User: A tyrosine sits amid a largely hydrophobic patch on this target, a DNA-binding response regulator from Sphingobacterium. How does an 86-residue minibinder meet that patch?

Target: MNRIKTILIEDEPIARGRLEKLVSKLGLIEILGVFENPLQAIDVLRQQEVDLILSDIDMPEMDGITFLKGLAHPPFVVFITGHYEYAVDGFELEVIDYILKPLLTEERLIKAIEKVQKAILFSRRGAQGERKAIKIKDRNKTIFIDPADIFYLKAWGDYIQIYTLEGMQTLLSTMKDMEAELPWDMYARMHRSYIVNIKQIKGVEASKVILKNGTELGIGLQYRNQLFAKMGLI

Starting binder: SGMFGGIRIMIDELREALEAGVPDLIEHLEAFLRKLRKLLEKFRRKKAKIEDLDSDEGQRIRVQVRELEFMVEDAEEILAEARRRQ

The predicted pose of the binder on its target:
Amino acid sequence: MNRIKTILIEDEPIARGRLEKLVSKLGLIEILGVFENPLQAIDVLRQQEVDLILSDIDMPEMDGITFLKGLAHPPFVVFITGHYEYAVDGFELEVIDYILKPLLTEERLIKAIEKVQKAILFSRRGAQGERKAIKIKDRNKTIFIDPADIFYLKAWGDYIQIYTLEGMQTLLSTMKDMEAELPWDMYARMHRSYIVNIKQIKGVEASKVILKNGTELGIGLQYRNQLFAKMGLI
Amino acid sequence: SGMFGGIRIMIDELREALEAGVPDLIEHLEAFLRKLRKLLEKFRRKKAKIEDLDSDEGQRIRVQVRELEFMVEDAEEILAEARRRQ
Repeated sequence: MNRIKTILIEDEPIARGRLEKLVSKLGLIEILGVFENPLQAIDVLRQQEVDLILSDIDMPEMDGITFLKGLAHPPFVVFITGHYEYAVDGFELEVIDYILKPLLTEERLIKAIEKVQKAILFSRRGAQGERKAIKIKDRNKTIFIDPADIFYLKAWGDYIQIYTLEGMQTLLSTMKDMEAELPWDMYARMHRSYIVNIKQIKGVEASKVILKNGTELGIGLQYRNQLFAKMGLI
Repeated sequence: SGMFGGIRIMIDELREALEAGVPDLIEHLEAFLRKLRKLLEKFRRKKAKIEDLDSDEGQRIRVQVRELEFMVEDAEEILAEARRRQ
């Protein structure tokens, strides 16, 4: 595996030296440059393939968030910062990790680099068409649901209700996000409030489907053609 | 993860900072919370302008507001614990 081509951006000389020393111990990192500010890194970013930016946020002239927002195709980013509130200012950025400077150790940096390595491997392999369990994670617990066990999903307030063979579960999500996450060939959005497991449909009428468990779900007018196409009816 | 994944990462890092005894954590948590509450209010105002909350757009803004509410609660819990340990 090729080393992770990395640039470092840190304006404070002692912090910059410490960061460079920590990163140089990691054999899977290739340091392409160490810069005092983001503007000095622009030529490297234009001229070379860069996999990773390790950067402070609070820097003179241009902060790291403003810098990244100006890049058309930014590399993966890990921020190392003493200013905790910047994660709120940069919420729109897809940052791999944030490391607080007081918590910066070799171990913490390795954890962040492992996330980068996984992200690189995933992007190089592309999306695989494998079906995976639906992960429900909230503040208290993580639950995994086999898509084959679901009858249908229903919008309910801010939540999605997932009706399974073992009962009902709730998830903070949207119909559109669930539609994108569920196996395309097994599920159809059939109403603004319903997604159905196609294999659980027992019958179809003009305006509703009937599921194997007896549940009847209304078909939204705007969703009828895509439902019928997935079912092979048109 | 959702649109606010970076904020979730920082909340986790703040919890680690609490356990590690990082100095001045209360001041940093207060600054973080001030910005997070402003973001929540921004998204609540966006939600209030949506006519059909059951549309795809409405569902998205409701989830975003709820995510931010949970994150505010989590950060408030960290702050409260930091104050108790003071």

Advisor: The complexes discussed here are modelled, so structures and binding outcomes alike are predictions, not measurements. Binder helices 1 and 2 cover that tyrosine, target Y84, along with target V88, F91, Y98 and L100. Helix 3 reaches a separate, more charged surface.

User: Assess whether the binder edits M10→Y, E13→W and R66→W together damage binding.

Advisor: They do; predicted binding suffers badly, with no reliable placement on the target. Binder M10 nestled among target Y84, A87, Y98 and L100, while binder E13 and R66 formed salt bridges with target R108 and D158, respectively. Added bulk or lost charge pairing could be responsible.

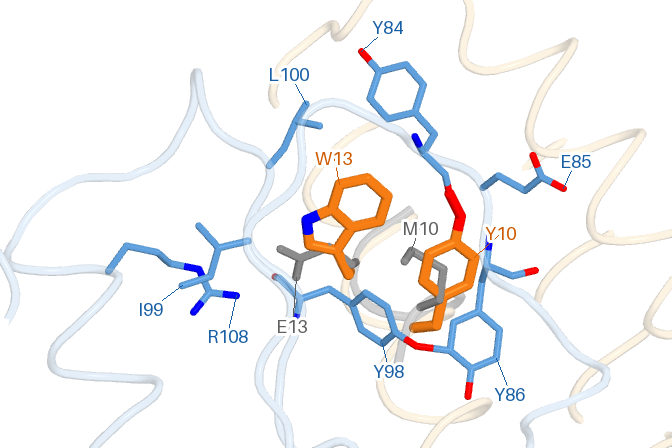
M10→Y and E13→W, with old side chains gray, new ones orange and target residues, including Y84, Y98 and R108, blue. The close-ups each come from a single predicted structure, whose polar contacts are dashed; a bond that most other predictions lack is treated as absent in the text.

User: Is R62→Q likely to hurt the interaction?

Advisor: No, it is predicted to help, and this design becomes the running best. In helix 3, R62 hydrogen-bonded to the backbone of target G157 and paired with target D158; glutamine finds no lasting partner. Binder D52 and D56 also lose their salt bridges, so the contacts don't explain the gain.

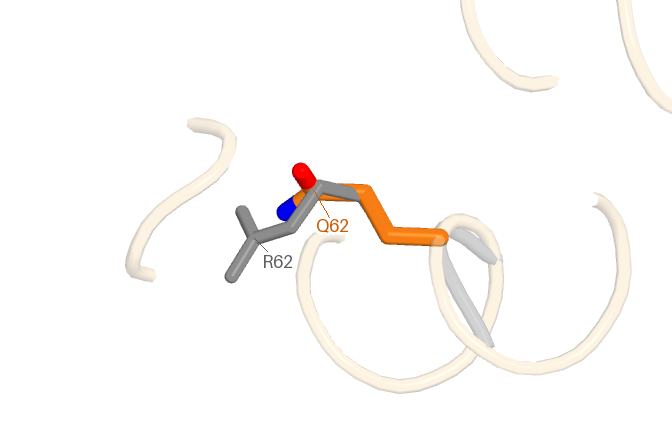
R62→Q, with the old binder laid onto the new pose and no target residue near enough to draw.

User: Do F4→Y, E16→K and K35→M compromise recognition of the target?

Advisor: Yes, predicted recognition is severely compromised, and no convincing complex emerges. Binder F4, in the opening loop, rested on target F91, E16 grazed target L103, and K35 paired with target D89. Losing that salt bridge may matter, but no edit is isolated.

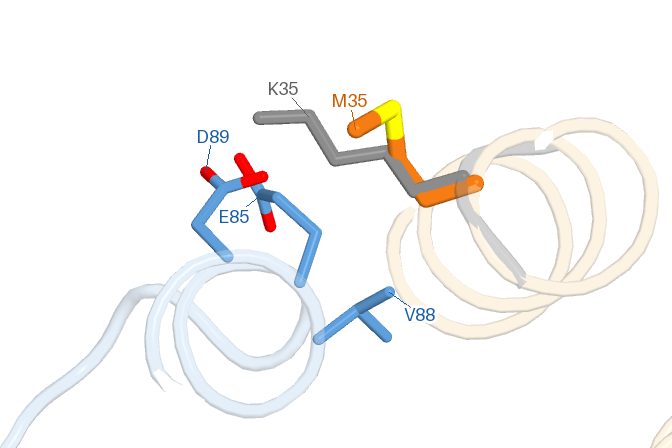
K35→M laid onto the earlier pose, beside target E85, V88 and D89.

User: Assess whether L14→K damages binding.

Advisor: It does; modelled binding falls sharply, leaving the pose uncertain. L14 in helix 1 lay against target Y84, and lysine probably brings an unpaired charge into that hydrophobic contact.

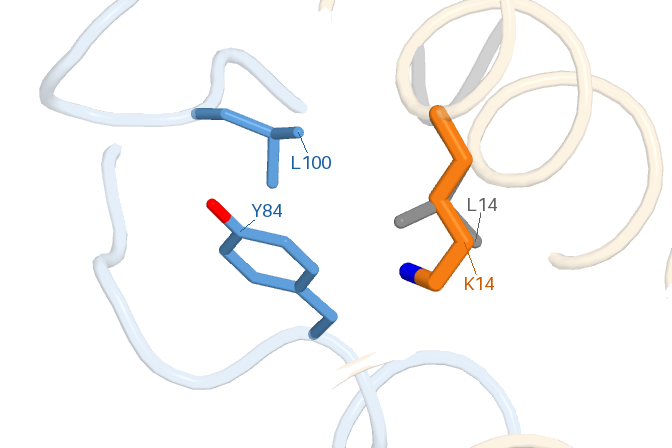
L14→K laid onto the earlier pose, beside target Y84 and L100.

User: Are I9→F, K35→W and R60→I likely to hurt the interaction?

Advisor: Yes, they are predicted to hurt it greatly, with no dependable docking. Binder I9 touched target Y98, K35 lay across target E85, V88 and D89, and R60 had no stable partner. The larger rings may fit poorly, and the salt bridge is again removed.

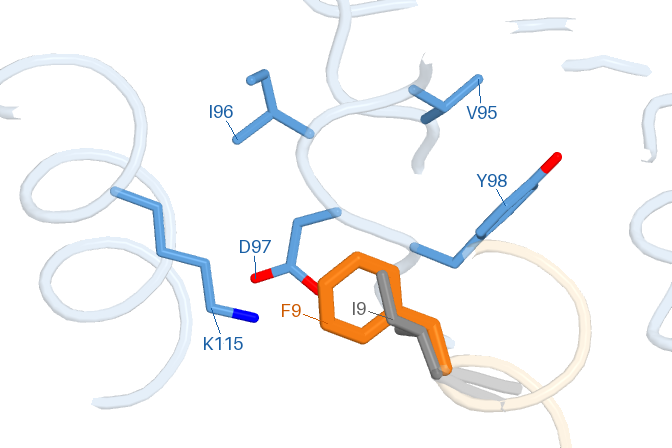
I9→F laid onto the earlier pose, near target D97, Y98 and K115.

User: Does L39→Y compromise recognition?

Advisor: Yes, computed recognition weakens. Both side chains meet target V88 and F91 from helix 2, so the contacts alone give no reason. Perhaps this greasy spot suits leucine better than a larger ring with a hydroxyl.

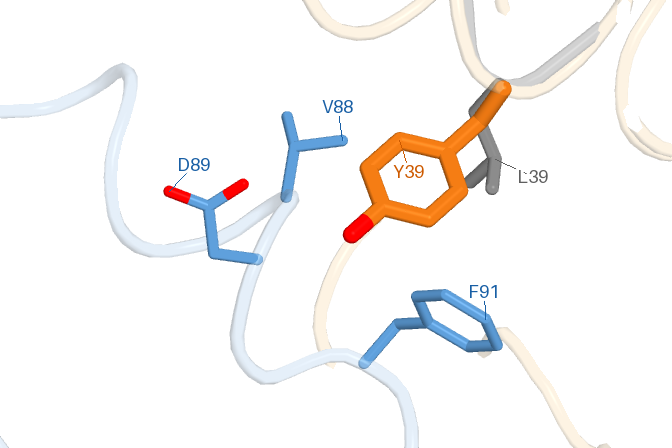
L39→Y beside target V88, D89 and F91.

User: Assess whether A17→V damages binding.

Advisor: It does; predicted binding suffers. A17 in helix 1 only brushed target L100 and L103, whereas valine presses against them. The closer contact may be outweighed by crowding or by valine's lower helix propensity.

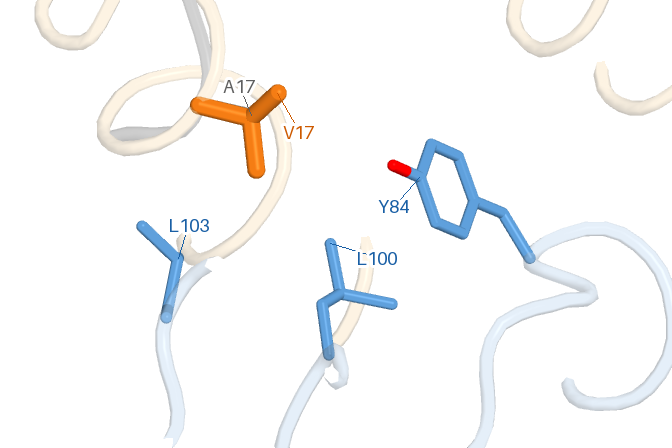
A17→V beside target Y84, L100 and L103.

User: Would E16→L, A17→M and D56→W hurt the interaction?

Advisor: Yes, the prediction is much worse. Methionine settles against target L100 and L103, leucine skims target L103 as glutamate did, and binder position 56 stays unengaged. The binder also shifts, possibly to accommodate the bulk at position 17, though the edits can't be separated.

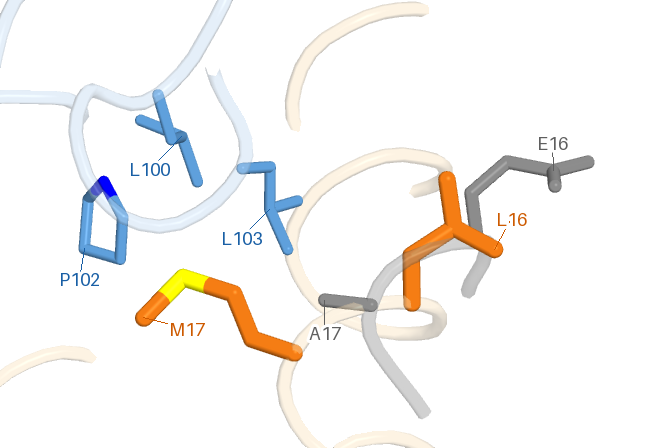
A17→M and E16→L near target L100, P102 and L103.

User: Does R60→K compromise recognition?

Advisor: No, predicted recognition is essentially unaffected. Neither side chain holds onto the target from helix 3, and the charge is conserved. The running best still carries only R62→Q.

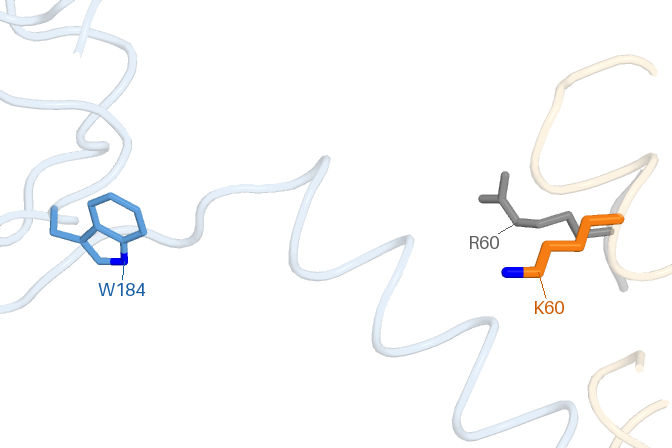
R60→K with target W184.

User: Assess whether F32→K damages binding.

Advisor: It does; expected binding drops steeply, and the binder has no trustworthy placement. F32 in helix 2 covered target V88. A flexible, charged lysine is probably a poor substitute for that broad nonpolar face.

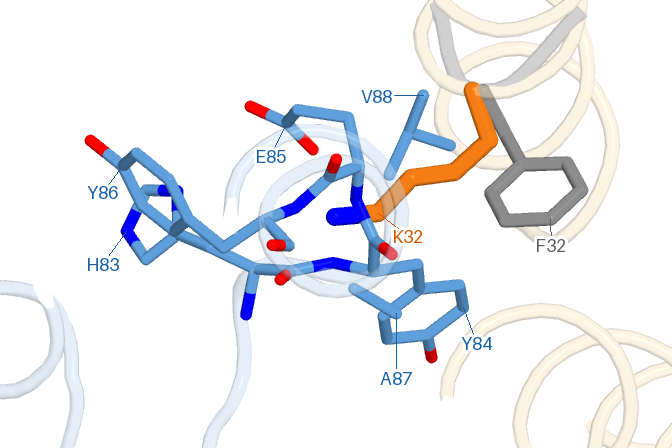
F32→K laid onto the earlier pose, near target Y84, E85 and V88.

User: Are G6→F, E16→V and A17→F likely to hurt the interaction?

Advisor: Yes, severe harm is predicted, with no clear binding mode. In helix 1, G6 sat just within reach of target A87 and Y98, E16 of target L103, and A17 of target L100 and L103. The small residues may leave clearance that phenylalanines would block.

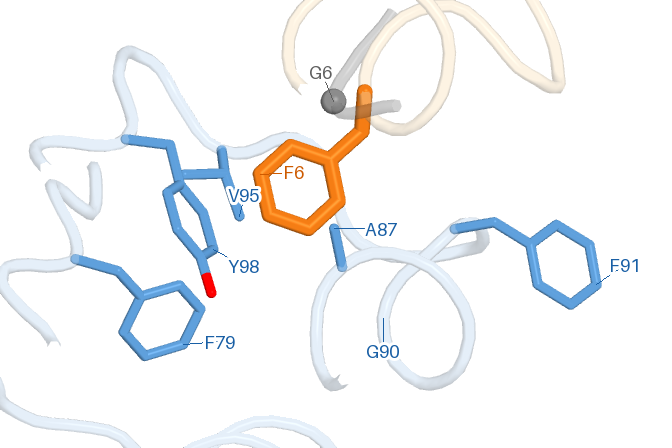
G6→F near target A87, F91 and Y98.

User: Does I9→V compromise recognition?

Advisor: Yes, modelled recognition declines. Valine keeps this helix 1 position against target Y98 and also touches target D97, so no lost contact explains it. Isoleucine's extra carbon may give a snugger fit.

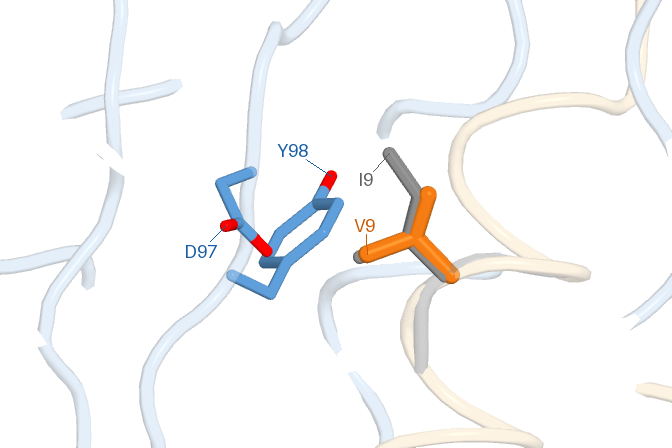
I9→V beside target D97 and Y98, with the old binder laid onto the new pose.

User: Assess whether E16→D damages binding.

Advisor: It doesn't; predicted binding holds about steady. Both acids merely graze target L103, so shortening the side chain probably matters little. The edit is not kept.

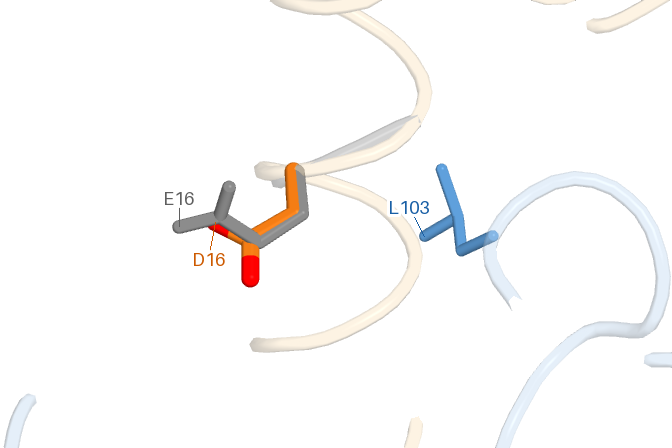
E16→D beside target L103, with the old binder laid onto the new pose.

User: Is D56→E likely to hurt the interaction?

Advisor: No, it is expected to stay about the same. The pose moves, but neither acid makes a persistent contact from helix 3. The running best is unchanged.

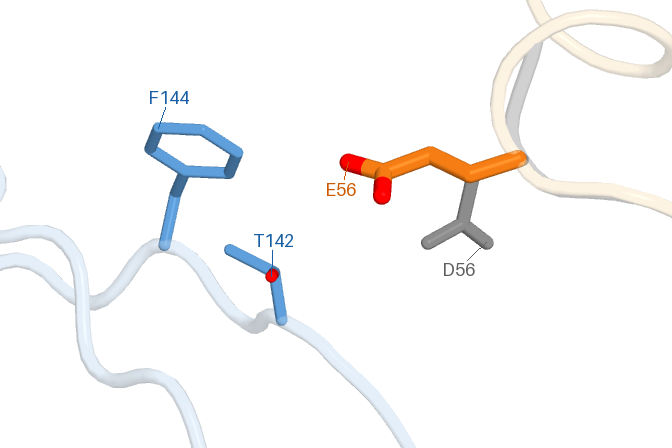
D56→E with target T142 and F144, the old binder laid onto the new pose.

User: Do M3→F, F4→Q and E13→W compromise recognition?

Advisor: Yes, predicted recognition is far poorer. Binder loop positions 3 and 4 both let go of target F91. Tryptophan gives up the salt bridge to target R108 and spreads over target Y84, A87, Y98 and L100. The binder shifts, and its M10 loses target Y84 and L100, suggesting that tryptophan competes for methionine's place, although the loop edits may also contribute.

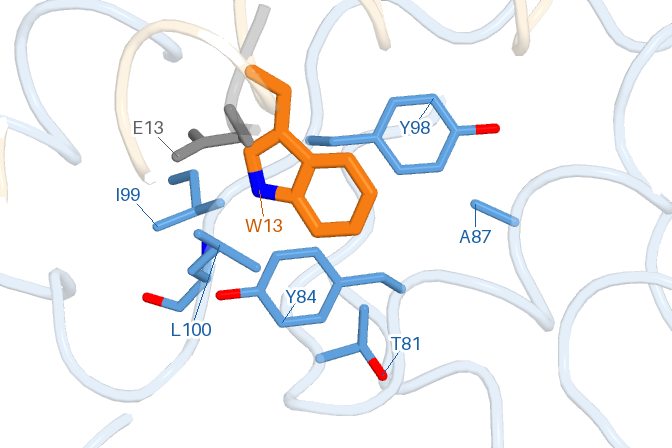
E13→W among target Y84, A87, Y98 and L100, with the old binder laid onto the new pose.

User: Assess whether E13→R, H28→Q and V63→Q damage binding.

Advisor: They don't; predicted binding improves greatly, and all three join the running best. Binder E13 paired with target R108. Arginine instead pairs with target D97, hydrogen-bonds to the backbone of target Y98 and lies along target Y98 and L100, despite the nearby positive charges of target R108 and K115.

In helix 2, Q28 keeps histidine's contact with target Y84 and adds a hydrogen bond to the backbone of target G82. Binder position 63 is unengaged before and after. Elsewhere, binder V22 gains target L103, and binder A31 and F32 gain target E85. The new polar contacts plausibly drive the improvement, but no single edit can be credited.

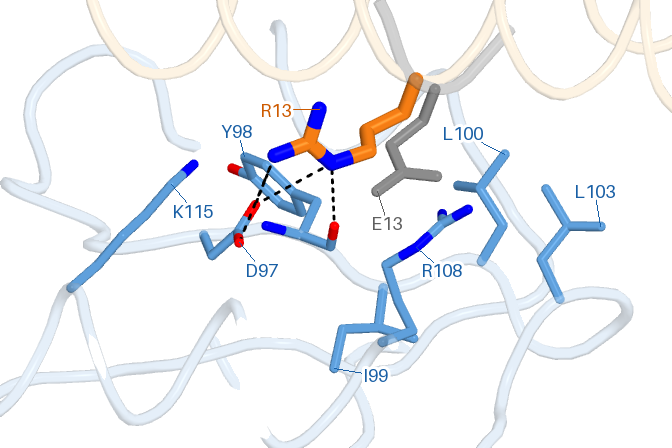
E13→R among target D97, Y98, L100, R108 and K115.

User: Is M10→F likely to hurt the interaction?

Advisor: Yes, it is predicted to hurt. Phenylalanine keeps methionine's partners, target Y84, A87, Y98 and L100, and reaches target T81, but binder I9 loses target D97. Flexible methionine may fit this pocket better than a rigid ring.

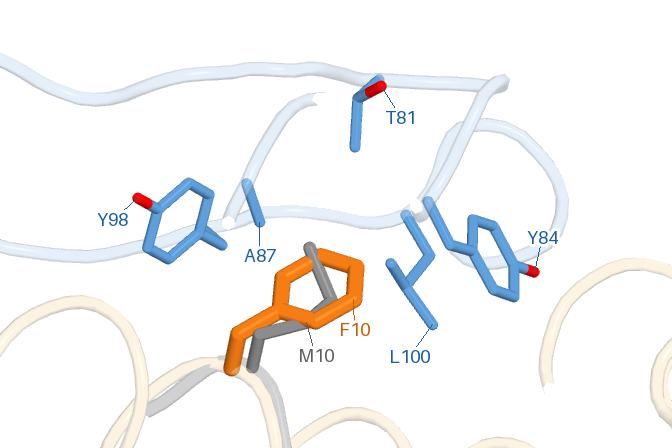
M10→F among target T81, Y84, A87, Y98 and L100.

User: Which design is best overall?

Advisor: The one carrying E13→R, H28→Q, R62→Q and V63→Q. It is predicted to bind far better than the start, with a confidently modelled interface.

Final binder: SGMFGGIRIMIDRLREALEAGVPDLIEQLEAFLRKLRKLLEKFRRKKAKIEDLDSDEGQRIQQQVRELEFMVEDAEEILAEARRRQ

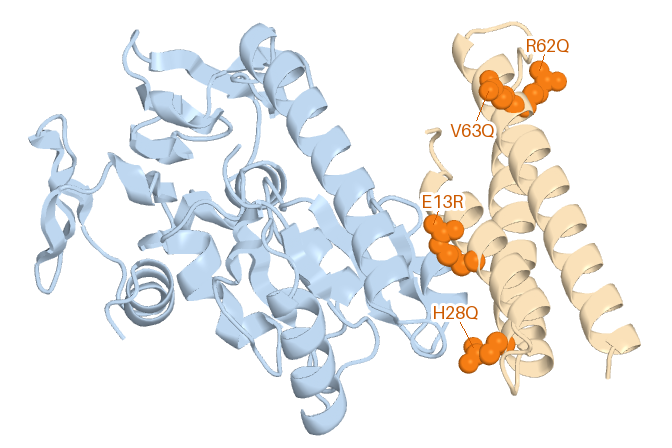
The whole final complex, with the target pale blue, the binder pale orange and side chains that differ from the start as orange spheres.

User: What does this target want from a binder?

Advisor: The predictions favor a hydrophobic face on helices 1 and 2 and their adjoining loops. Binder M10 and L14 meet target Y84, I9 meets target Y98, and V22 meets target P102 and L103. Binder M3, F4, I7, F32, L39 and F43 cover the patch formed by target V88 and F91.

Around that face, they favor long polar side chains: binder R13 for target D97 and the Y98 backbone, Q28 for the target's G82 backbone, and K35 for target D89. Helix 3 ends up outside the interface, and conservative swaps at binder positions 16, 56 and 60 change little.

They disfavor lysine at binder positions 14 and 32, aromatic replacements at 10 and 39, a shorter side chain at 9 and larger ones at 17. Every combination that introduces aromatic residues also fares much worse, so the predictions favor a close fit over added bulk.